# Mutating an antibody against a Leptospira DUF4325 protein

The starting design is an antibody Fv, made of heavy-chain (HC) and light-chain (LC) variable domains, set against a DUF4325 domain-containing protein from Leptospira. Its third heavy-chain loop, CDR-H3, lies between a strand and a helix of the target, with the light chain alongside. All structures and changes in binding here are predicted, not measured.

Target sequence: MTFKIFDHIGKSGLDSDKAVRFINEVVVPNSITSEEKIVLDFFGIHNVNSSFVNALFLNLFVKFGSEIVSNRLKVINCRSNIADIVEAGIDYSFERSKELIAT

Starting design: VH: EVQLVESGGDLVKPGGSLKLSCAASGFTFSGANMSWVRQTPDKRLEWVATIQYLGGSTYYPDSVKGRFTISRDNAKNTLYLQMSSLKSEDSAMYYCARMSPWFPTGLSYWGQGTLVTVSA VL: DIVMTQSPSSLTVTAGEKVTMSCTSSQSIPEDDDDNYELTWYQQKPGQPPKVLIYWASYRQSGVPDRFTGSGSGTDFTLTISSVQAEDLAVYYCQNYYKGPITFGGGTKLELK

Numbering runs sequentially along each chain rather than following an antibody scheme. Antibody residues carry HC or LC, and unlabelled residues belong to the target.

HC Trp102 and HC Phe103 rest on largely hydrophobic patches, while HC Arg98 and HC Ser100 reach Glu87 on the helix. HC Pro104 and LC Trp56 lie against Lys74 and Ile76 on the strand, and CDR-L1 approaches Glu36. Each mutant is built on and compared with the best design so far, called the template.

## 1. LC Y55M

Does LC Y55M strengthen the antibody's predicted hold on the target? No, predicted binding gets much weaker, and the template stays.

LC Tyr55 is a framework residue that hydrogen-bonds to the backbone of Asn77, in the loop after the strand. Methionine has neither the hydroxyl nor the rigid ring that positions it. The mutant cannot be placed on the target with confidence, so its contacts are unknown, but losing that bond is a plausible cause.

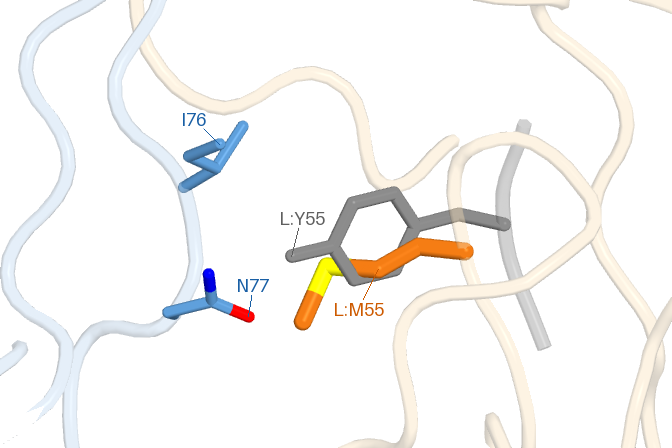
LC Y55M is shown near Ile76 and Asn77, with the old side chain gray, the new one orange and target residues blue. Throughout, dashed lines are the polar contacts of just the one model drawn; only those that persist from model to model count as bonds in the text.

## 2. LC Y59H

Is LC Y59H bad news for predicted binding? Yes, it is bad news, and the mutation is dropped.

LC Tyr59, in CDR-L2, only grazes Ile76 and Asn77, and histidine does the same. A smaller, more polar ring may be a poorer neighbour for isoleucine, but the contacts themselves do not explain the decline.

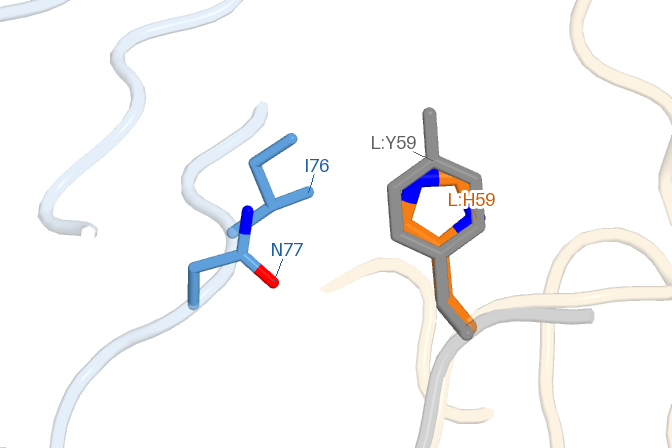
LC Y59H is shown beside Ile76 and Asn77.

## 3. HC F103L

Does the HC F103L mutant enhance binding in the prediction? No, it greatly reduces it, so the template is kept.

HC Phe103 bridges strand and helix, lying against Val75 on one side and Val86 and Glu87 on the other. With leucine, no reliable binding arrangement emerges. Leucine is also hydrophobic, but it is smaller and branched, which suggests that this site needs the reach and flat face of the phenyl ring.

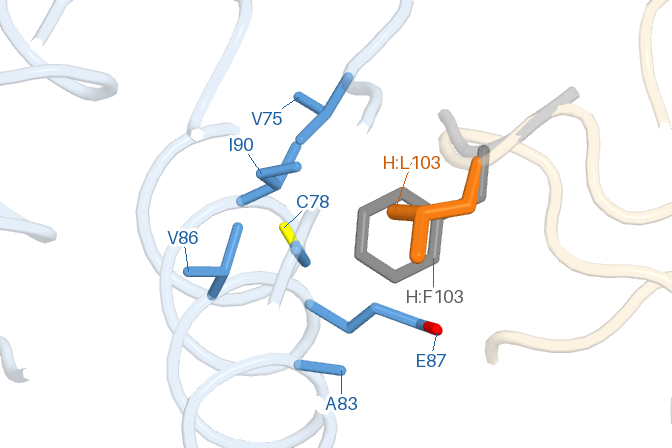
HC F103L is shown among Val75, Ala83, Val86, Glu87 and Ile90.

## 4. HC F103N

Is the HC F103N mutant predicted to bind less or more avidly than the template? Far less avidly, and it is set aside.

Asparagine puts a short, polar amide where the ring meets two valines, whose side chains offer no hydrogen-bond partners. Again the antibody's position on the target is uncertain. The result shared with leucine points to loss of the ring as the likely problem, beyond any cost of polarity.

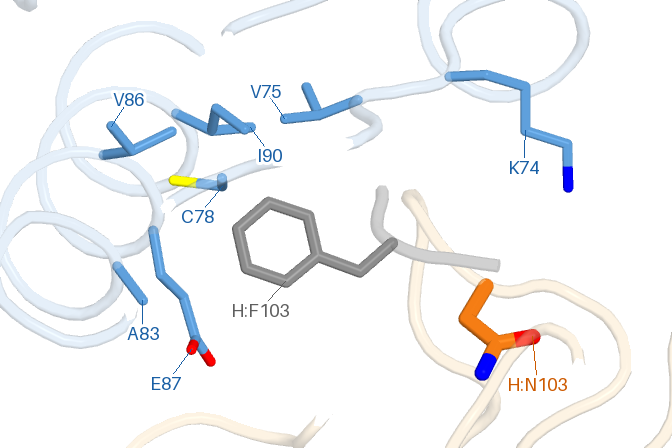
HC F103N is shown with Val75, Ala83, Val86, Glu87 and Ile90.

## 5. HC G31L

Does HC G31L make the modelled association less stable? No, it becomes more stable, and this mutant becomes the template.

HC Gly31, in CDR-H1, has no side chain and makes no lasting contact with the target. Leucine reaches the helix and settles against Asp91 and Phe94, while HC Phe103 picks up Ala83. Covering the hydrophobic ring of Phe94 with an aliphatic side chain probably supplies much of the gain.

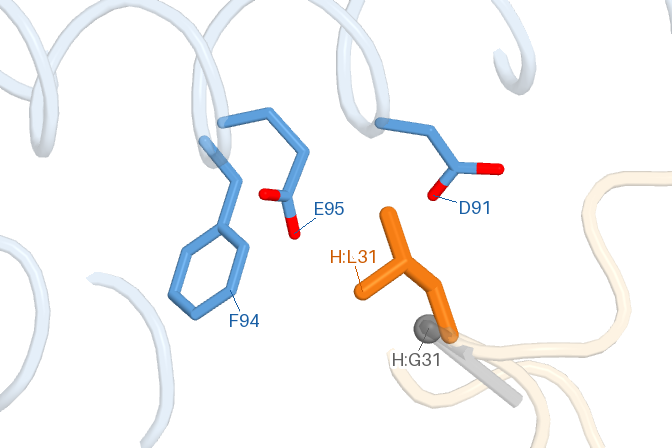
HC G31L is shown facing Asp91, Phe94 and Glu95.

## 6. HC R98L, HC F103W and LC S62L

Would you expect HC R98L, HC F103W and LC S62L together to loosen the hold? Yes, the predicted hold loosens sharply, and none is kept.

In the template, HC Arg98 forms a salt bridge with Glu87, and LC Ser62 touches Arg79 and Ser80 while hydrogen-bonding to the Ser80 backbone. Leucine side chains can supply neither the charge nor the hydrogen bond. Tryptophan keeps HC position 103 aromatic but may be too bulky for the space among Val75, Ala83, Val86 and Glu87. The mutant has no dependable placement, and the blame cannot be divided among the three.

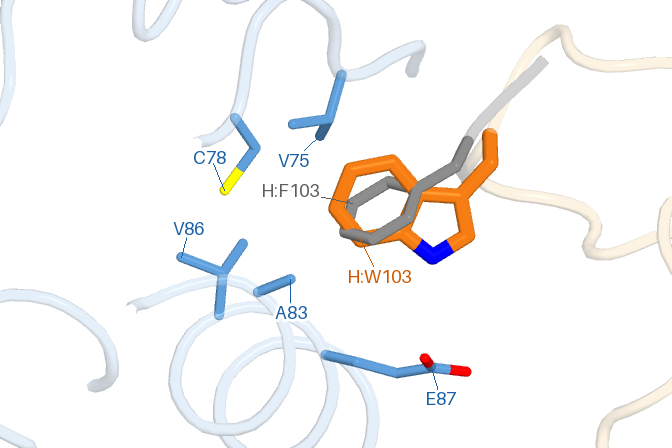
HC F103W is shown among Val75, Cys78, Ala83, Val86 and Glu87.

## 7. HC P104L

Does HC P104L strengthen the computed hold on the target? No, it gets much weaker, so the proline stays.

HC Pro104 sits against Lys74 and Ile76. Its ring both provides a compact contact surface and restricts the backbone next to the two aromatic residues of CDR-H3. The leucine mutant does not settle convincingly on the target, perhaps because the loop loses its shape or because the longer side chain crowds the strand.

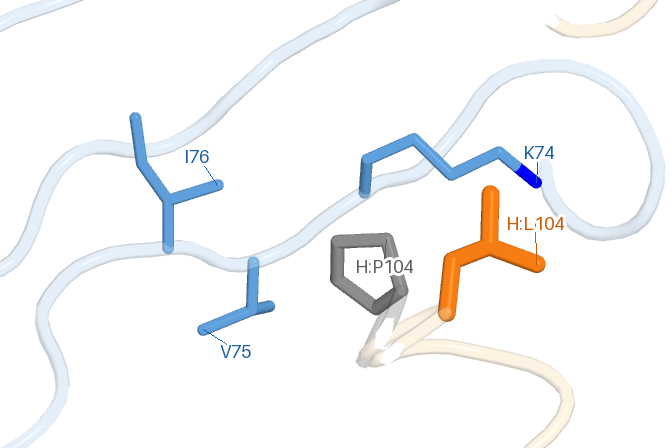
HC P104L is shown against Lys74, Val75 and Ile76.

## 8. HC P101L

Is HC P101L bad news for modelled binding? No, it is good news, and the mutation joins HC G31L in the template.

HC Pro101 hydrogen-bonds to Lys74 through its backbone, and leucine preserves that bond without adding contacts of its own. Next door, HC Trp102 regains a contact with Val69 that was present in the starting design. Releasing the proline's constraint may let the tryptophan seat better. The same substitution can evidently have opposite effects a few residues apart in one loop.

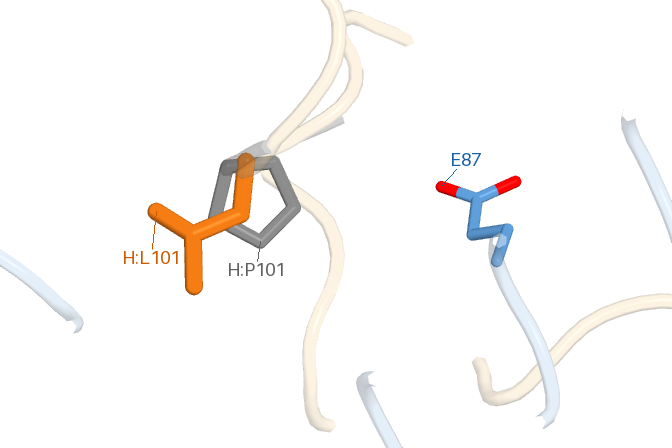
HC P101L is shown with Glu87.

## 9. HC T28W

Does the HC T28W mutant enhance predicted binding? No, it reduces it, and the template is unchanged.

In the template, HC Thr28 of CDR-H1 touches Asp91 and hydrogen-bonds to it. Tryptophan keeps the touch and extends to Glu95, but the hydrogen bond disappears. A large ring laid over acidic side chains seems a poor exchange for a well-placed hydroxyl.

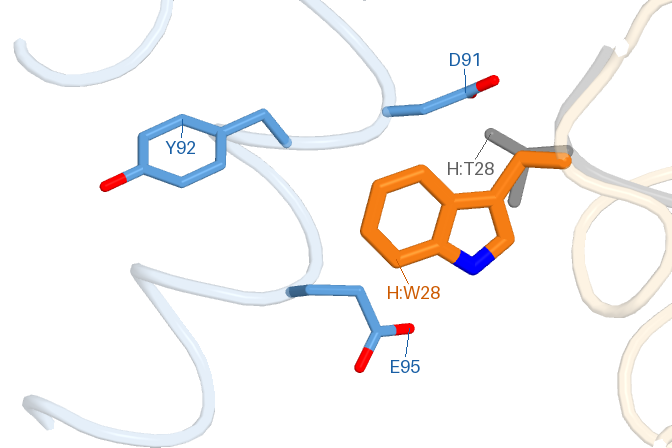
HC T28W is shown near Asp91, Tyr92 and Glu95.

## 10. LC D33K

Does the LC D33K mutant bind less or more avidly than the template in the prediction? About equally avidly, so the template stays.

LC Asp33, in CDR-L1, lies against Glu36 in a target loop. Reversing its charge might seem attractive, yet lysine simply touches Glu36 too, without forming a salt bridge. Surrounding water may screen the charges enough to make the sign unimportant.

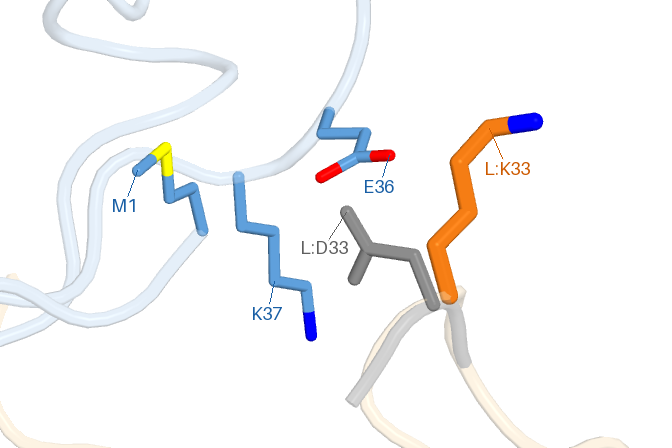
LC D33K is shown near Met1, Glu36 and Lys37.

## 11. HC S100M, HC W102T and LC D34G

Do HC S100M, HC W102T and LC D34G make the predicted association less stable? Yes, far less stable, and all are discarded.

HC Trp102 rests against Phe61, Val69, Ser70, Leu73, Ile90 and Phe94, hydrogen-bonds to Asp91, and pairs its backbone with that of Val75. Threonine is too small to fill that space. Methionine lacks the hydroxyl that HC Ser100 offers Glu87, and glycine removes the side chain of LC Asp34, which touches Met1 and bonds to its backbone. No trustworthy complex is obtained. The missing tryptophan is the natural suspect, but this mutant does not isolate it.

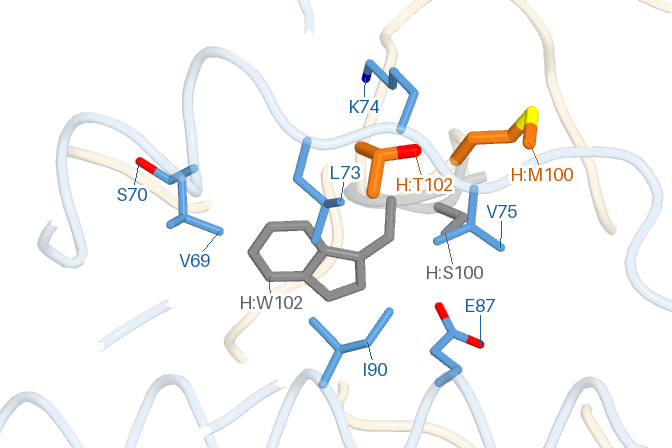
HC W102T and HC S100M are laid onto the template's pose, near Val69, Ser70, Leu73, Val75, Glu87 and Ile90.

## 12. HC S108D, LC D33K and LC D34E

Would you expect HC S108D, LC D33K and LC D34E together to loosen the hold? No, they are predicted to tighten it, and all three enter the template.

HC position 108, in CDR-H3, has no persistent target contact as serine or aspartate, and LC Lys33 touches Glu36 as the aspartate did. LC Glu34, one carbon longer than aspartate, keeps the contacts with Met1 and adds hydrogen bonds to the backbone and side chain of Thr2. The gain comes even though it lies near the like-charged Glu36 and HC Ser100 loses its bond to Glu87.

Longer reach to the target's N-terminus is an appealing explanation, since LC D33K alone made little difference. Still, neither of the other mutations is tested alone, so the credit belongs to the combination.

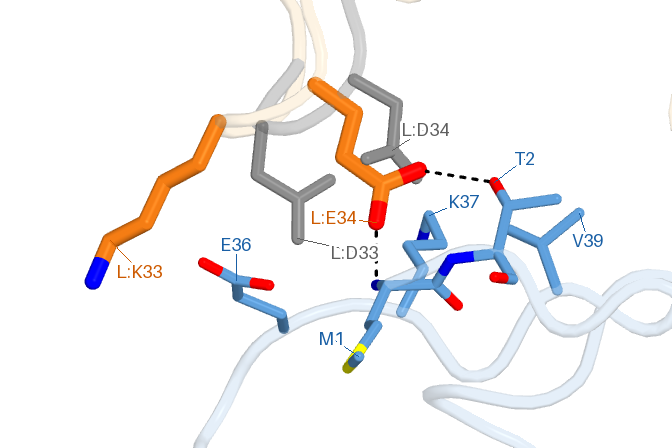
LC D34E and LC D33K are shown with Met1, Thr2, Glu36 and Lys37.

## 13. HC L101M, LC E34F and LC Y55V

Do HC L101M, LC E34F and LC Y55V strengthen the modelled hold? No, it gets much weaker, and the template stands.

Methionine could in principle keep the backbone bond from HC Leu101 to Lys74. Phenylalanine, however, cannot reproduce the side-chain hydrogen bonding of LC Glu34 around Met1 and Thr2. Valine lacks the ring and hydroxyl of LC Tyr55, which lies on Ile76 and bonds to the Asn77 backbone. How this mutant would sit is unresolved. Given LC Y55M, losing the tyrosine might suffice, though the other mutations may contribute.

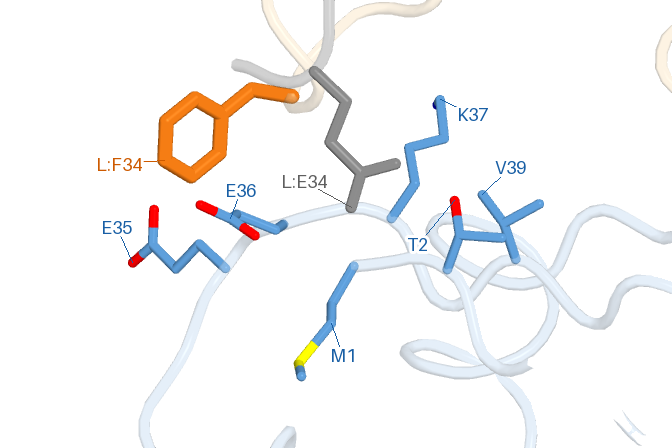
LC E34F is laid onto the template's pose, near Met1, Thr2, Glu35, Glu36 and Lys37.

## 14. HC F103P

Is HC F103P bad news for computed binding? Yes, very bad news, and phenylalanine stays.

Proline is unlikely to span the space that HC Phe103 fills among Val75, Ala83, Val86 and Glu87, and it may distort the backbone beside HC Pro104. The prediction finds no convincing fit. As with leucine and asparagine, the simplest reading is that the site needs the phenyl ring.

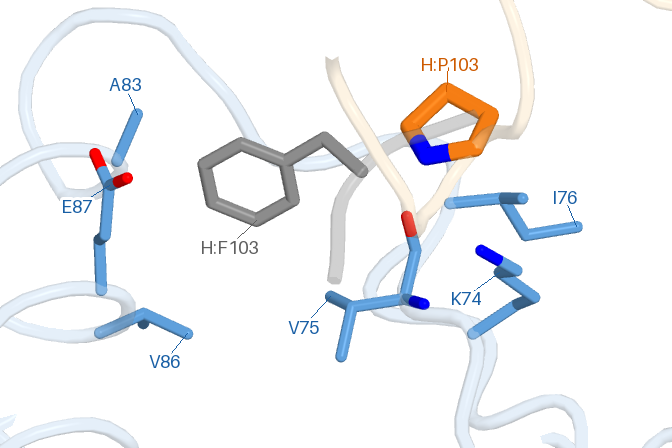
HC F103P is laid onto the template's pose, near Val75, Ala83, Val86 and Glu87.

## 15. LC E38D

Does the LC E38D mutant enhance predicted binding? No, it is essentially unaltered, and the mutation is not adopted.

LC position 38, in CDR-L1, makes no sustained target contact with either acidic residue. LC Glu34 gains some packing against Thr2, to no evident benefit. Shortening a side chain outside the interface while keeping its charge probably changes little that the target encounters.

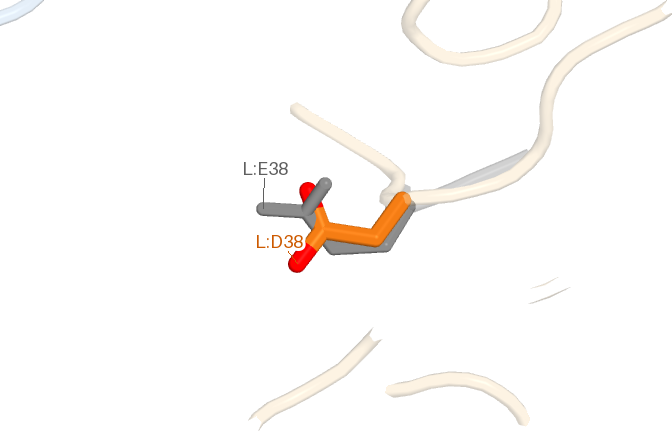
LC E38D is shown with no target residue near enough to draw.

## 16. HC L31V

Is the HC L31V mutant predicted to bind less or more avidly than the template? Less avidly, so leucine is retained.

HC Leu31 covers both Asp91 and Phe94, whereas the shorter valine reaches only Phe94. HC Phe103 also loses Ala83, and a regained hydrogen bond from HC Tyr53 to Ser70 does not compensate. Together with the glycine result, this suggests that reach matters here as well as hydrophobicity.

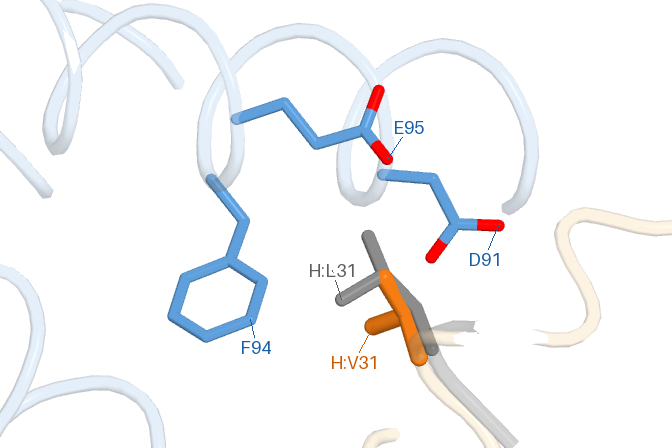
HC L31V is shown facing Asp91, Phe94 and Glu95.

## What this target wants from a binder

The best design carries HC G31L, HC P101L, HC S108D, LC D33K and LC D34E. Its predicted binding is far better than that of the starting design, and its interface is modelled with confidence.

Final design: VH: EVQLVESGGDLVKPGGSLKLSCAASGFTFSLANMSWVRQTPDKRLEWVATIQYLGGSTYYPDSVKGRFTISRDNAKNTLYLQMSSLKSEDSAMYYCARMSLWFPTGLDYWGQGTLVTVSA VL: DIVMTQSPSSLTVTAGEKVTMSCTSSQSIPEDKEDNYELTWYQQKPGQPPKVLIYWASYRQSGVPDRFTGSGSGTDFTLTISSVQAEDLAVYYCQNYYKGPITFGGGTKLELK

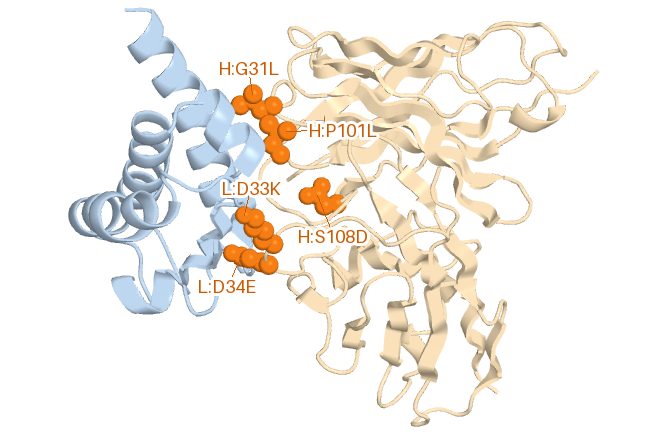
The whole final complex is shown with the target pale blue, the antibody pale orange and side chains that differ from the start as orange spheres.

The predictions favor an aromatic core in CDR-H3. HC Phe103 fits between Val75 and the helix, and no replacement tried matches it. HC Trp102 makes the broadest contacts and pairs with the strand, although its importance is never tested alone. Beside them, leucine is preferred at HC position 101 and proline at HC position 104.

Along the helix, the favored design has a hydrophobic side chain long enough to cover Asp91 and Phe94 at HC position 31, a small hydrogen-bond donor at HC position 28, and HC Arg98 opposite Glu87. The light chain supplies LC Tyr55, LC Trp56 and LC Tyr59 around Ile76, and hydrogen bonds to the target backbone from LC Tyr55, LC Ser62 and LC Glu34.

The predictions argue against shrinking the aromatic contacts, freeing the loop at HC Pro104, or trading established hydrogen bonds for hydrophobic bulk. They show little reward for a lone charge reversal beside Glu36 or for trimming LC Glu38.